The target is glycine cleavage system protein H from Paraconexibacter. Its site is a set of strands and loops mixing hydrophobic and acidic side chains, flanked by helices, and the binder is a 93-residue miniprotein.

Target: MRGTYIEVDGFTLDPGLLYDPQTHMWVEPRDGGIVRVGFDPLGRETSGDIVSLSFVPVGTVVDRGGSFGDVEAAKLVGPLLSPVAGTVRAHSADALADPGMVNHDPLGAWLVELEPDPGTPPADGLLTGDALPEWFSAEVARFRAKGMIAE

Starting binder: SRFERLLDKHPEKAAFFKEPGDSPHPSPGQREMIFSSAFKDELKEKLAENPDLTEEEVKEFFRDFARENDFPYNERAFQRQLRVYRRLKAERR

The two are predicted to dock like this:
């Protein structure tokens, strides 16, 4: 999406999304109090090419930082960590069928939809807008220094 | 601690864990990511040493690894590693 995205150290971000600094997942509010979640560009980059995804059943309650599924990728294997406490309401059939869409376009490739817990501040601990360039640049530098991404 | 010893064996996994000044302890999810990825590395080595490693032997290895690192056994986490094992076996000659 030209004109709405920003570039930070060679990575494209959508400043309208909410970003979790702990999980490197983005959060997109949707109609009906639902949110979508997906990998931010560093979450995608540090994992390496994603080869398989799986998600917990629809109806599963997850805590923030709790697992909503599994990822197998070139550089890591482990749980998919939720940026939001809530209940899984939908799986992305497209992402399950073709994890390559996440590799190519992490900002456009949602994984699950969640209904956030009642009484949980929807943006608590998440970054957006003008906070993103400094934060994301510092994260790129941190991961680069630890050898998790190419220079 | 047992977690610190795991990181000593797998120092490249430290990227999943922020410096102490940012957070005094890794989250449970960060710990599981590190555990899972470290096990994958050790599974690769074990399979290289024993190409005939069976799924039951992988399960036993996972249980032992989890116990040694103070991780409760988790069937979903084990099934994740089984998929890795099957992929690694398919790549070998």
């Amino acid at each position: 999406m030209r004109g709405t995205y920003i570039e930070v150290d060679g990575f494209t971000l959508d400043p309208g999304l909410l970003y979790d600094p702990q999980t490197h997942m983005w959060v997109e509010p949707r109609d009906g109090g639902i949110v979508r979640v997906g990998f931010d560009p560093l979450g995608r980059e540090t994992s390496g090419d994603i080869v398989s995804l799986s998600f917990v059943p629809v109806g599963t309650v997850v805590d923030r930082g709790g697992s909503f599924g599994d990822v197998e990728a070139a550089k890591l294997v482990g749980p998919l960590l939720s940026p939001v406490a809530g209940t899984v309401r939908a799986h992305s059939a497209d992402a399950l069928a073709d994890p390559g869409m996440v590799n190519h376009d992490p900002l456009g490739a949602w994984l699950v939809e969640l209904e956030p817990d009642p009484g949980t501040p929807p943006a608590d601990g998440l970054l957006t807008g003008d906070a993103l360039p400094e934060w994301f640049s510092a994260e790129v530098a941190r991961f680069r220094a630890k050898g998790m991404i190419a220079e | 601690s047992r977690f610190e010893r795991l990181l000593d064996k797998h120092p490249e996994k430290a990227a999943f864990f922020k410096e102490p000044g940012d957070s005094p302890h890794p989250s449970p999810g960060q710990r599981e990511m590190i555990f899972s990825s470290a096990f994958k590395d050790e599974l690769k080595e074990k399979l290289a040493e024993n190409p005939d490693l069976t799924e039951e032997e992988v399960k036993e290895f996972f249980r032992d690894f989890a116990r040694e690192n103070d991780f409760p056994y988790n069937e979903r986490a084990f099934q994740r590693q089984l998929r890795v094992y099957r992929r690694l076996k398919a790549e070998r000659r």

Every structure and outcome here is a computed prediction, not a laboratory measurement. Each mutant is made from, and compared with, the incumbent, the best design so far. Mutations always belong to the binder.

Binder R76 forms a salt bridge with target D70, and V84 rests against target E72 and V77. Would R76K+V84H be preferred over the starting design? No, the start is predicted to bind better. H84 adds a hydrogen bond to E72, but K76 loses the bridge and contacts loosen elsewhere, which may outweigh the gain.

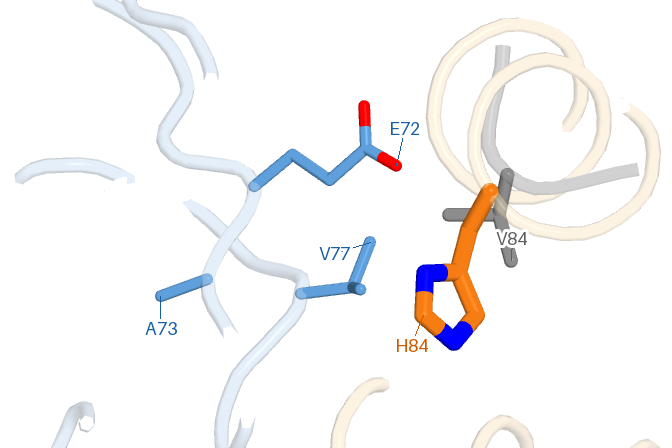
V84H beside target E72, A73 and V77, with the old side chain gray, the new one orange and target residues blue. Each close-up shows one of several predicted models, with close polar atoms joined by dashes; the text follows the consensus of the predictions, so the two can differ.

Binder R80 pairs with target D70 and lies against V77 and G78, while R87 pairs with target E72 and touches V51. Does R80W+R87Y outperform the incumbent? No, it is predicted to underperform badly, with no reliable placement on the target. Removing two positive charges that face acidic residues is a plausible cause.

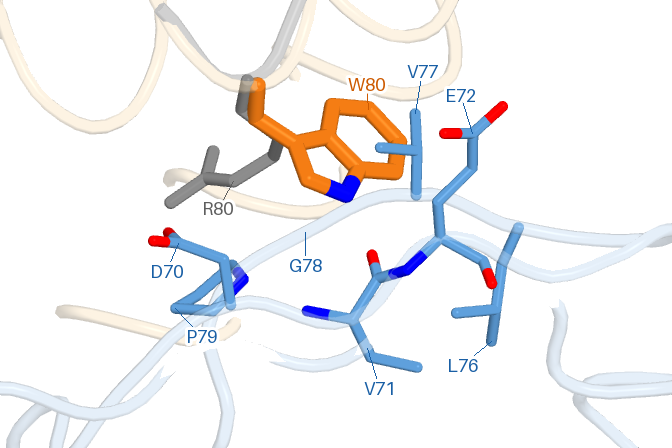
R80W, overlaid on the earlier design's pose, near target D70, E72 and V77.

Binder S36 touches target V77, and S37 hydrogen-bonds to its backbone. Does S36I+S37I undermine the incumbent? Yes, predicted binding falls sharply, and the model cannot settle on a complex. Branched isoleucines lack hydroxyls and may crowd this close approach.

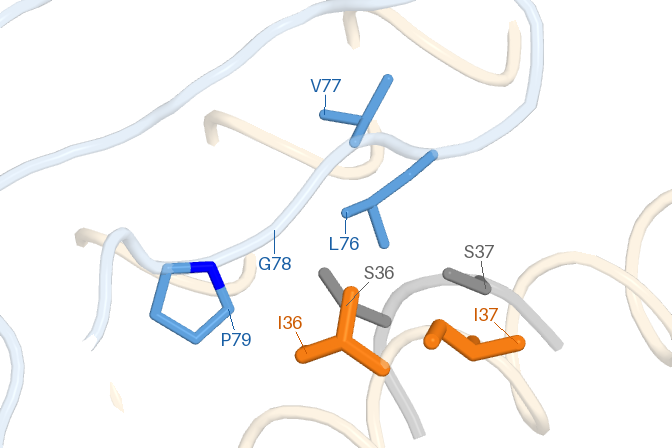
S36I+S37I beside target L76, V77, G78 and P79.

Binder F17 only grazes target R142, as Q81 does target V77. What would you expect from F17L+Q81R? Expect much weaker binding, with no dependable pose. Such faint contacts do not explain the loss.

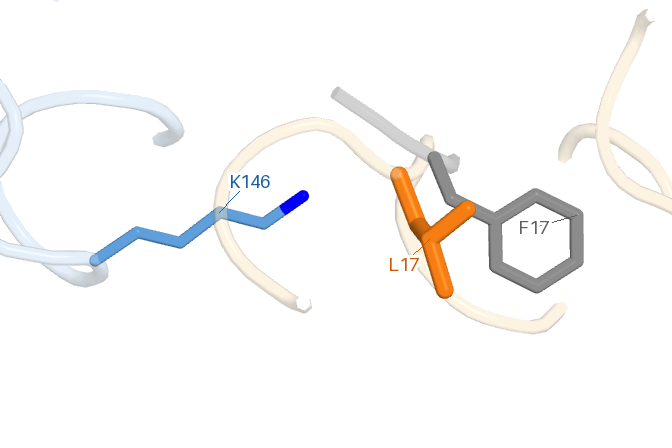
F17L near target K146.

Does Q81Y+R87Q, changing that marginal glutamine and the arginine paired with target E72, bring stronger binding? No, modelled binding weakens greatly, and the placement is uncertain. Glutamine cannot form a salt bridge, which may matter, though Y81 could also contribute.

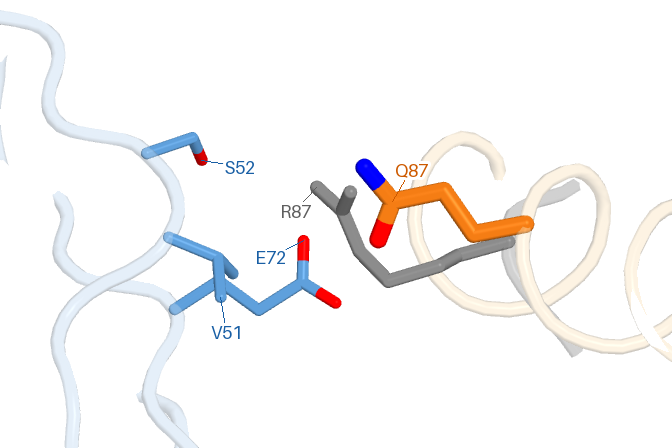
R87Q, overlaid on the earlier design's pose, near target V51, S52 and E72.

Binder E19 pairs with target K146, while K40 touches target V77 and hydrogen-bonds to the backbone of A73. Would E19D+K40Y be preferred? Yes, it is predicted to bind better and becomes the incumbent. D19 has no lasting contact, but Y40 spreads across target A74, K75, L76 and V77 and hydrogen-bonds to the A73 and A74 backbones. A ring with a polar tip plausibly suits this partly hydrophobic stretch, though neither mutation is tested alone.

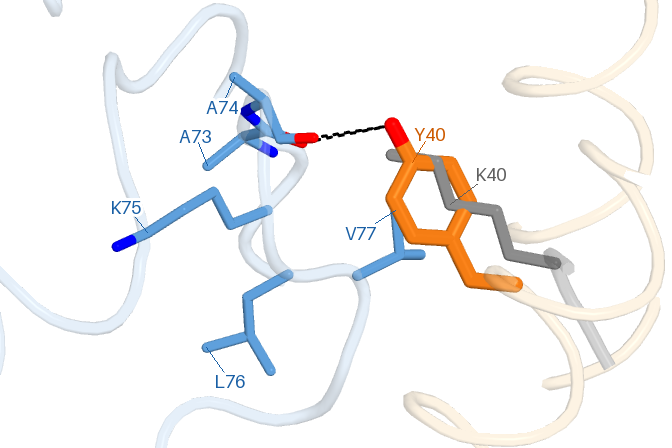
K40Y against target residues A73 through V77.

Binder F16 now nestles against target T46, L76 and M148, while Y40 covers the stretch from target A73 to V77. Does F16D+Y40V outperform the incumbent? No, the prediction is far poorer, and no convincing complex forms. Both replacements are smaller and probably leave hydrophobic surface uncovered.

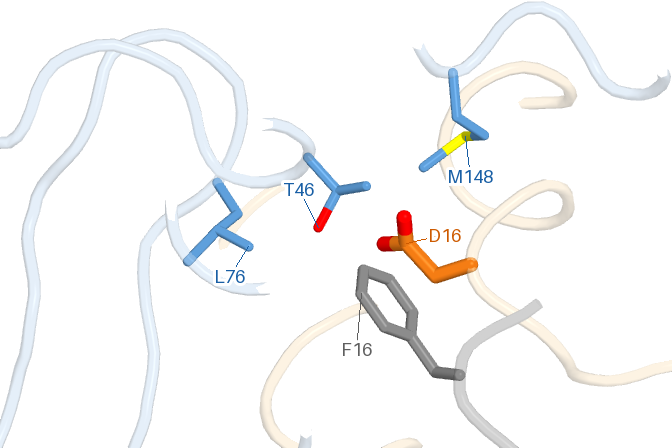
F16D near target T46, L76 and M148.

Binder L7 has no consistent target contact, and Q81 just brushes target V77. Does L7I+Q81L undermine the incumbent? Yes, predicted binding is weaker. Neither new residue gains a contact, and binder F16 loses target T46, but the connection is unclear.

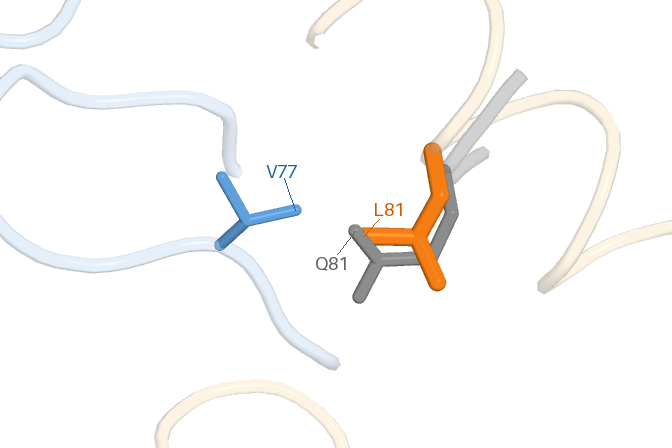
Q81L beside target V77.

In the incumbent, S36 hydrogen-bonds to the backbone of target V77, and R87 meets target V51 and E72. What would you expect from S36A+R87L? Expect far weaker binding, without a trustworthy pose. The hydroxyl and the charge vanish together, so either loss could be responsible.

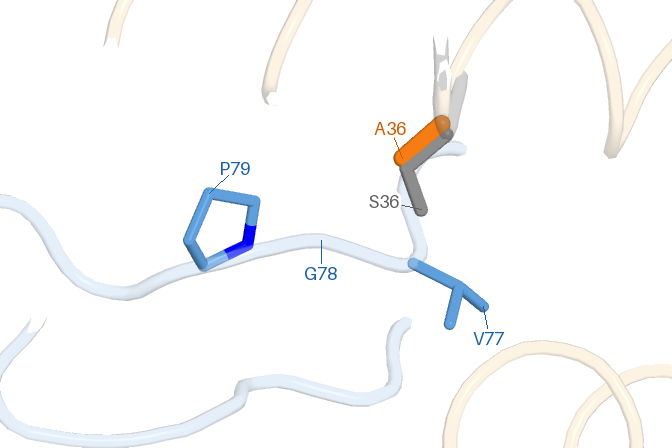
S36A beside target V77, G78 and P79.

Binder E12 touches target M148, while R80 pairs with target D70 and lies along V77, G78 and P79. Does E12L+R80W bring stronger binding? No, predicted binding roughly matches the incumbent, which stays. L12 touches target G147 and M148. W80 covers target S52 to S54 and D70 to E72, hydrogen-bonding to the V71 backbone, and perhaps this offsets the lost bridge. Tryptophan can evidently fit, which casts suspicion on R87Y in the earlier pairing, although the background differs.

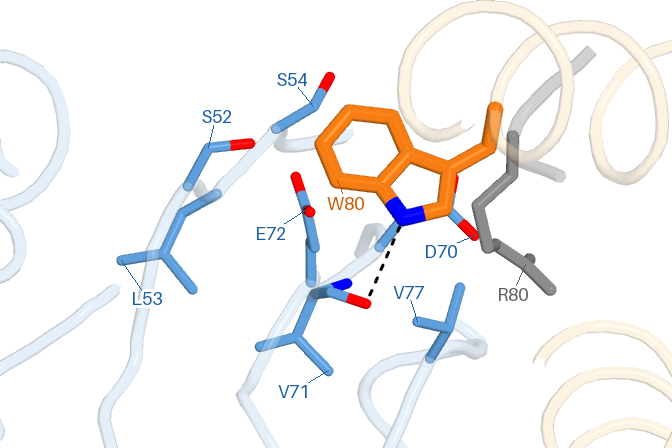
R80W against target S52, L53, S54, D70, V71, E72 and V77.

Binder R76 still pairs with target D70, and Q81 skims target V77. Would R76K+Q81M be preferred? No, neither design is predicted to bind better, so the incumbent remains. K76 loses its partner while M81 settles against V77, possibly an even trade.

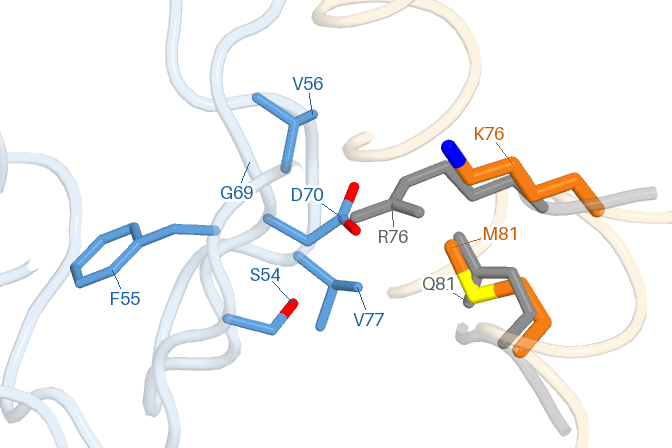
R76K+Q81M near target V56, D70 and V77.

Binder E12 lies against target M148, and Q30 scarcely reaches target Q22 and L81. Does E12M+Q30K outperform the incumbent? No, it underperforms in the prediction. M12 touches target G147 and M148, and K30 hydrogen-bonds to the Q22 backbone, while binder Y40 loses target K75. These largely added contacts do not account for the decline.

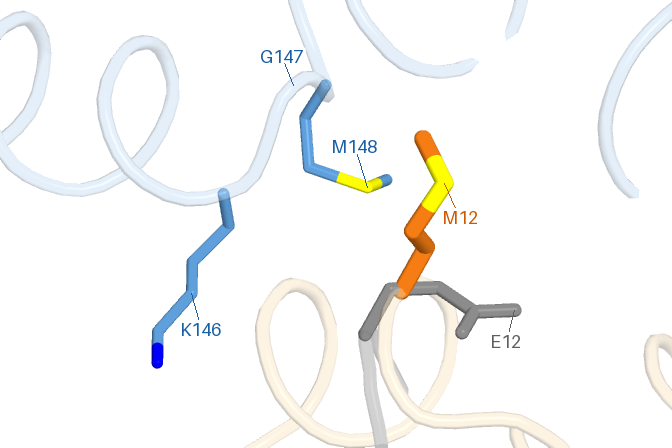
E12M beside target K146, G147 and M148.

Binder M33 touches target L76, P79 and L81, and R80 holds its bridge to target D70 alongside V77, G78 and P79. Does M33F+R80F undermine the incumbent? No, it improves predicted binding and becomes the new incumbent. F33 keeps L76 and P79, while F80 lies across target S54, D70, V71, E72 and V77. As with tryptophan, a flat ring seems able to replace the bridge with packing, but the credit belongs to the pair.

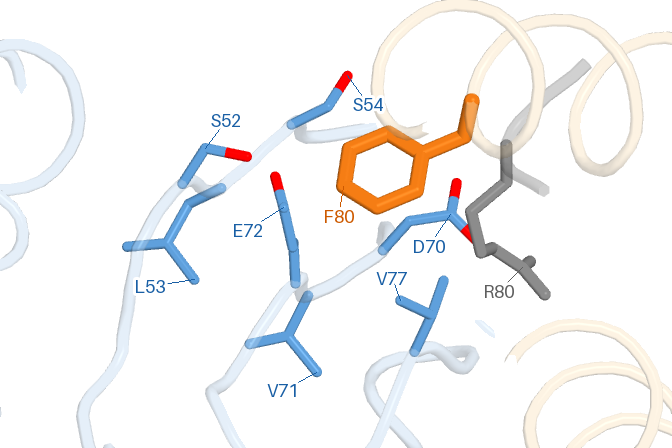
R80F against target S54, D70, V71, E72 and V77.

Binder F16 now touches target T23, H24, T46 and F143, with its backbone bonded to R142, and F80 covers the strands around target V71. What would you expect from F16N+F80K? Expect much weaker binding, with no credible arrangement. Losing both rings probably strips packing from two separate patches.

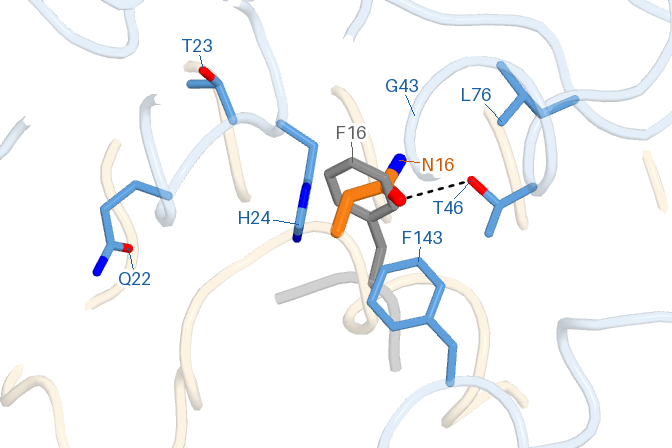
F16N among target T23, H24, T46 and F143.

Binder D41 and K44 lie at the rim, just reaching target K75 and A74 respectively. Does D41N+K44L bring stronger binding? No, computed binding is about level, and the incumbent stays. Neither new side chain holds a contact, so these positions probably contribute little.

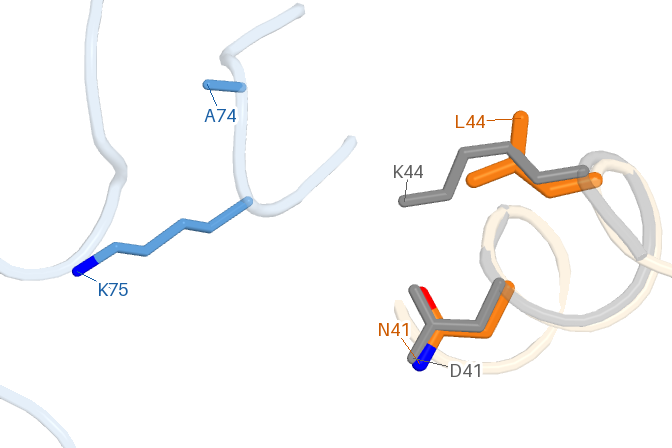
D41N+K44L near target A74 and K75.

Binder F16 sits among target T23, H24, T46 and F143, while P26 has no stable target contact. Would F16R+P26L be preferred? Yes, it is predicted to bind better and takes over as incumbent. R16 hydrogen-bonds to T46, keeps the backbone bond to target R142 and lies against F143 and M148. Arginine's long stem may supply packing that the short aspartate and asparagine could not. L26 makes no steady contact, though it could act through the loop's shape.

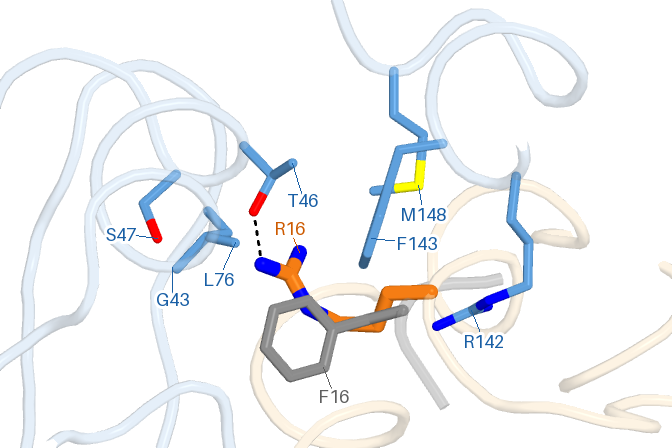
F16R among target T46, R142, F143 and M148.

Binder E32 touches target P79 and sits near the like-charged D70, while V84 rests against target E72 and V77. Does E32M+V84F outperform the incumbent? No, it is predicted to do far worse. M32 keeps P79 without the repulsion, and F84 keeps both of valine's partners, so the contacts offer no explanation. Histidine here also accompanied a loss, hinting that bulk at position 84 fits poorly.

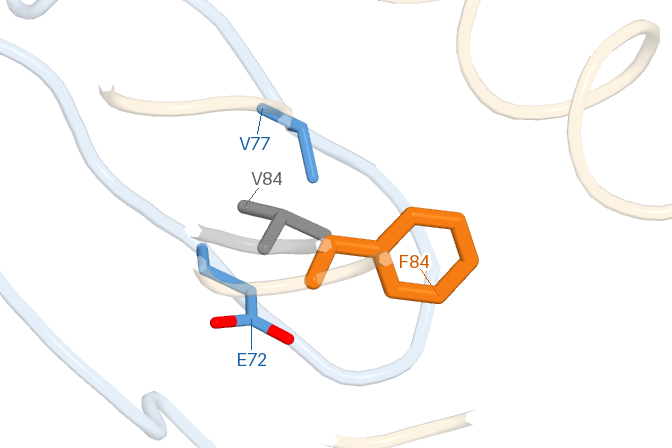
V84F beside target E72 and V77.

The best design carries E19D+K40Y, M33F+R80F and F16R+P26L. It is predicted to bind far better than the start, with a confidently modelled interface.

Final binder: SRFERLLDKHPEKAARFKDPGDSPHLSPGQREFIFSSAFYDELKEKLAENPDLTEEEVKEFFRDFARENDFPYNERAFQFQLRVYRRLKAERR

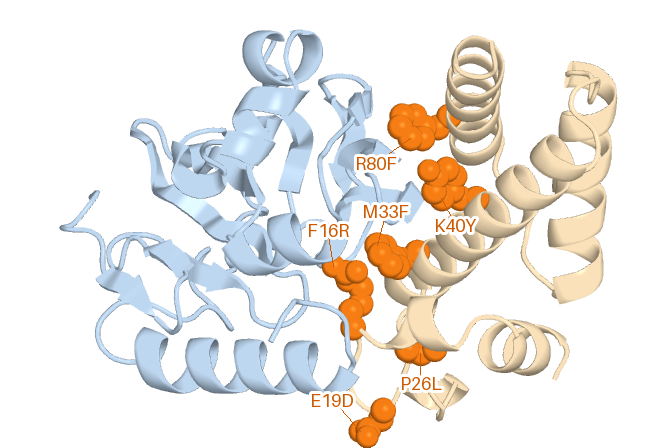
The final complex, with the target pale blue, the binder pale orange and side chains that differ from the start as orange spheres.

The predictions favor a binder that surrounds target L76, V77 and P79 and covers the neighboring strands with aromatic side chains: phenylalanine at binder positions 33 and 80, and tyrosine at 40. They favor arginine at binder 87, paired with target E72, while the bridge from binder R76 to target D70 looks more negotiable. Binder position 16 appears to need a large side chain, with arginine both packing against target F143 and M148 and bonding to T46.

Close to target V77, the models favor keeping the small serines at binder 36 and 37 and valine at 84. They argue against bulk at those positions, short polar residues at 16, and uncharged replacements at 87. Because every mutant changes two residues, each of these preferences is an inference.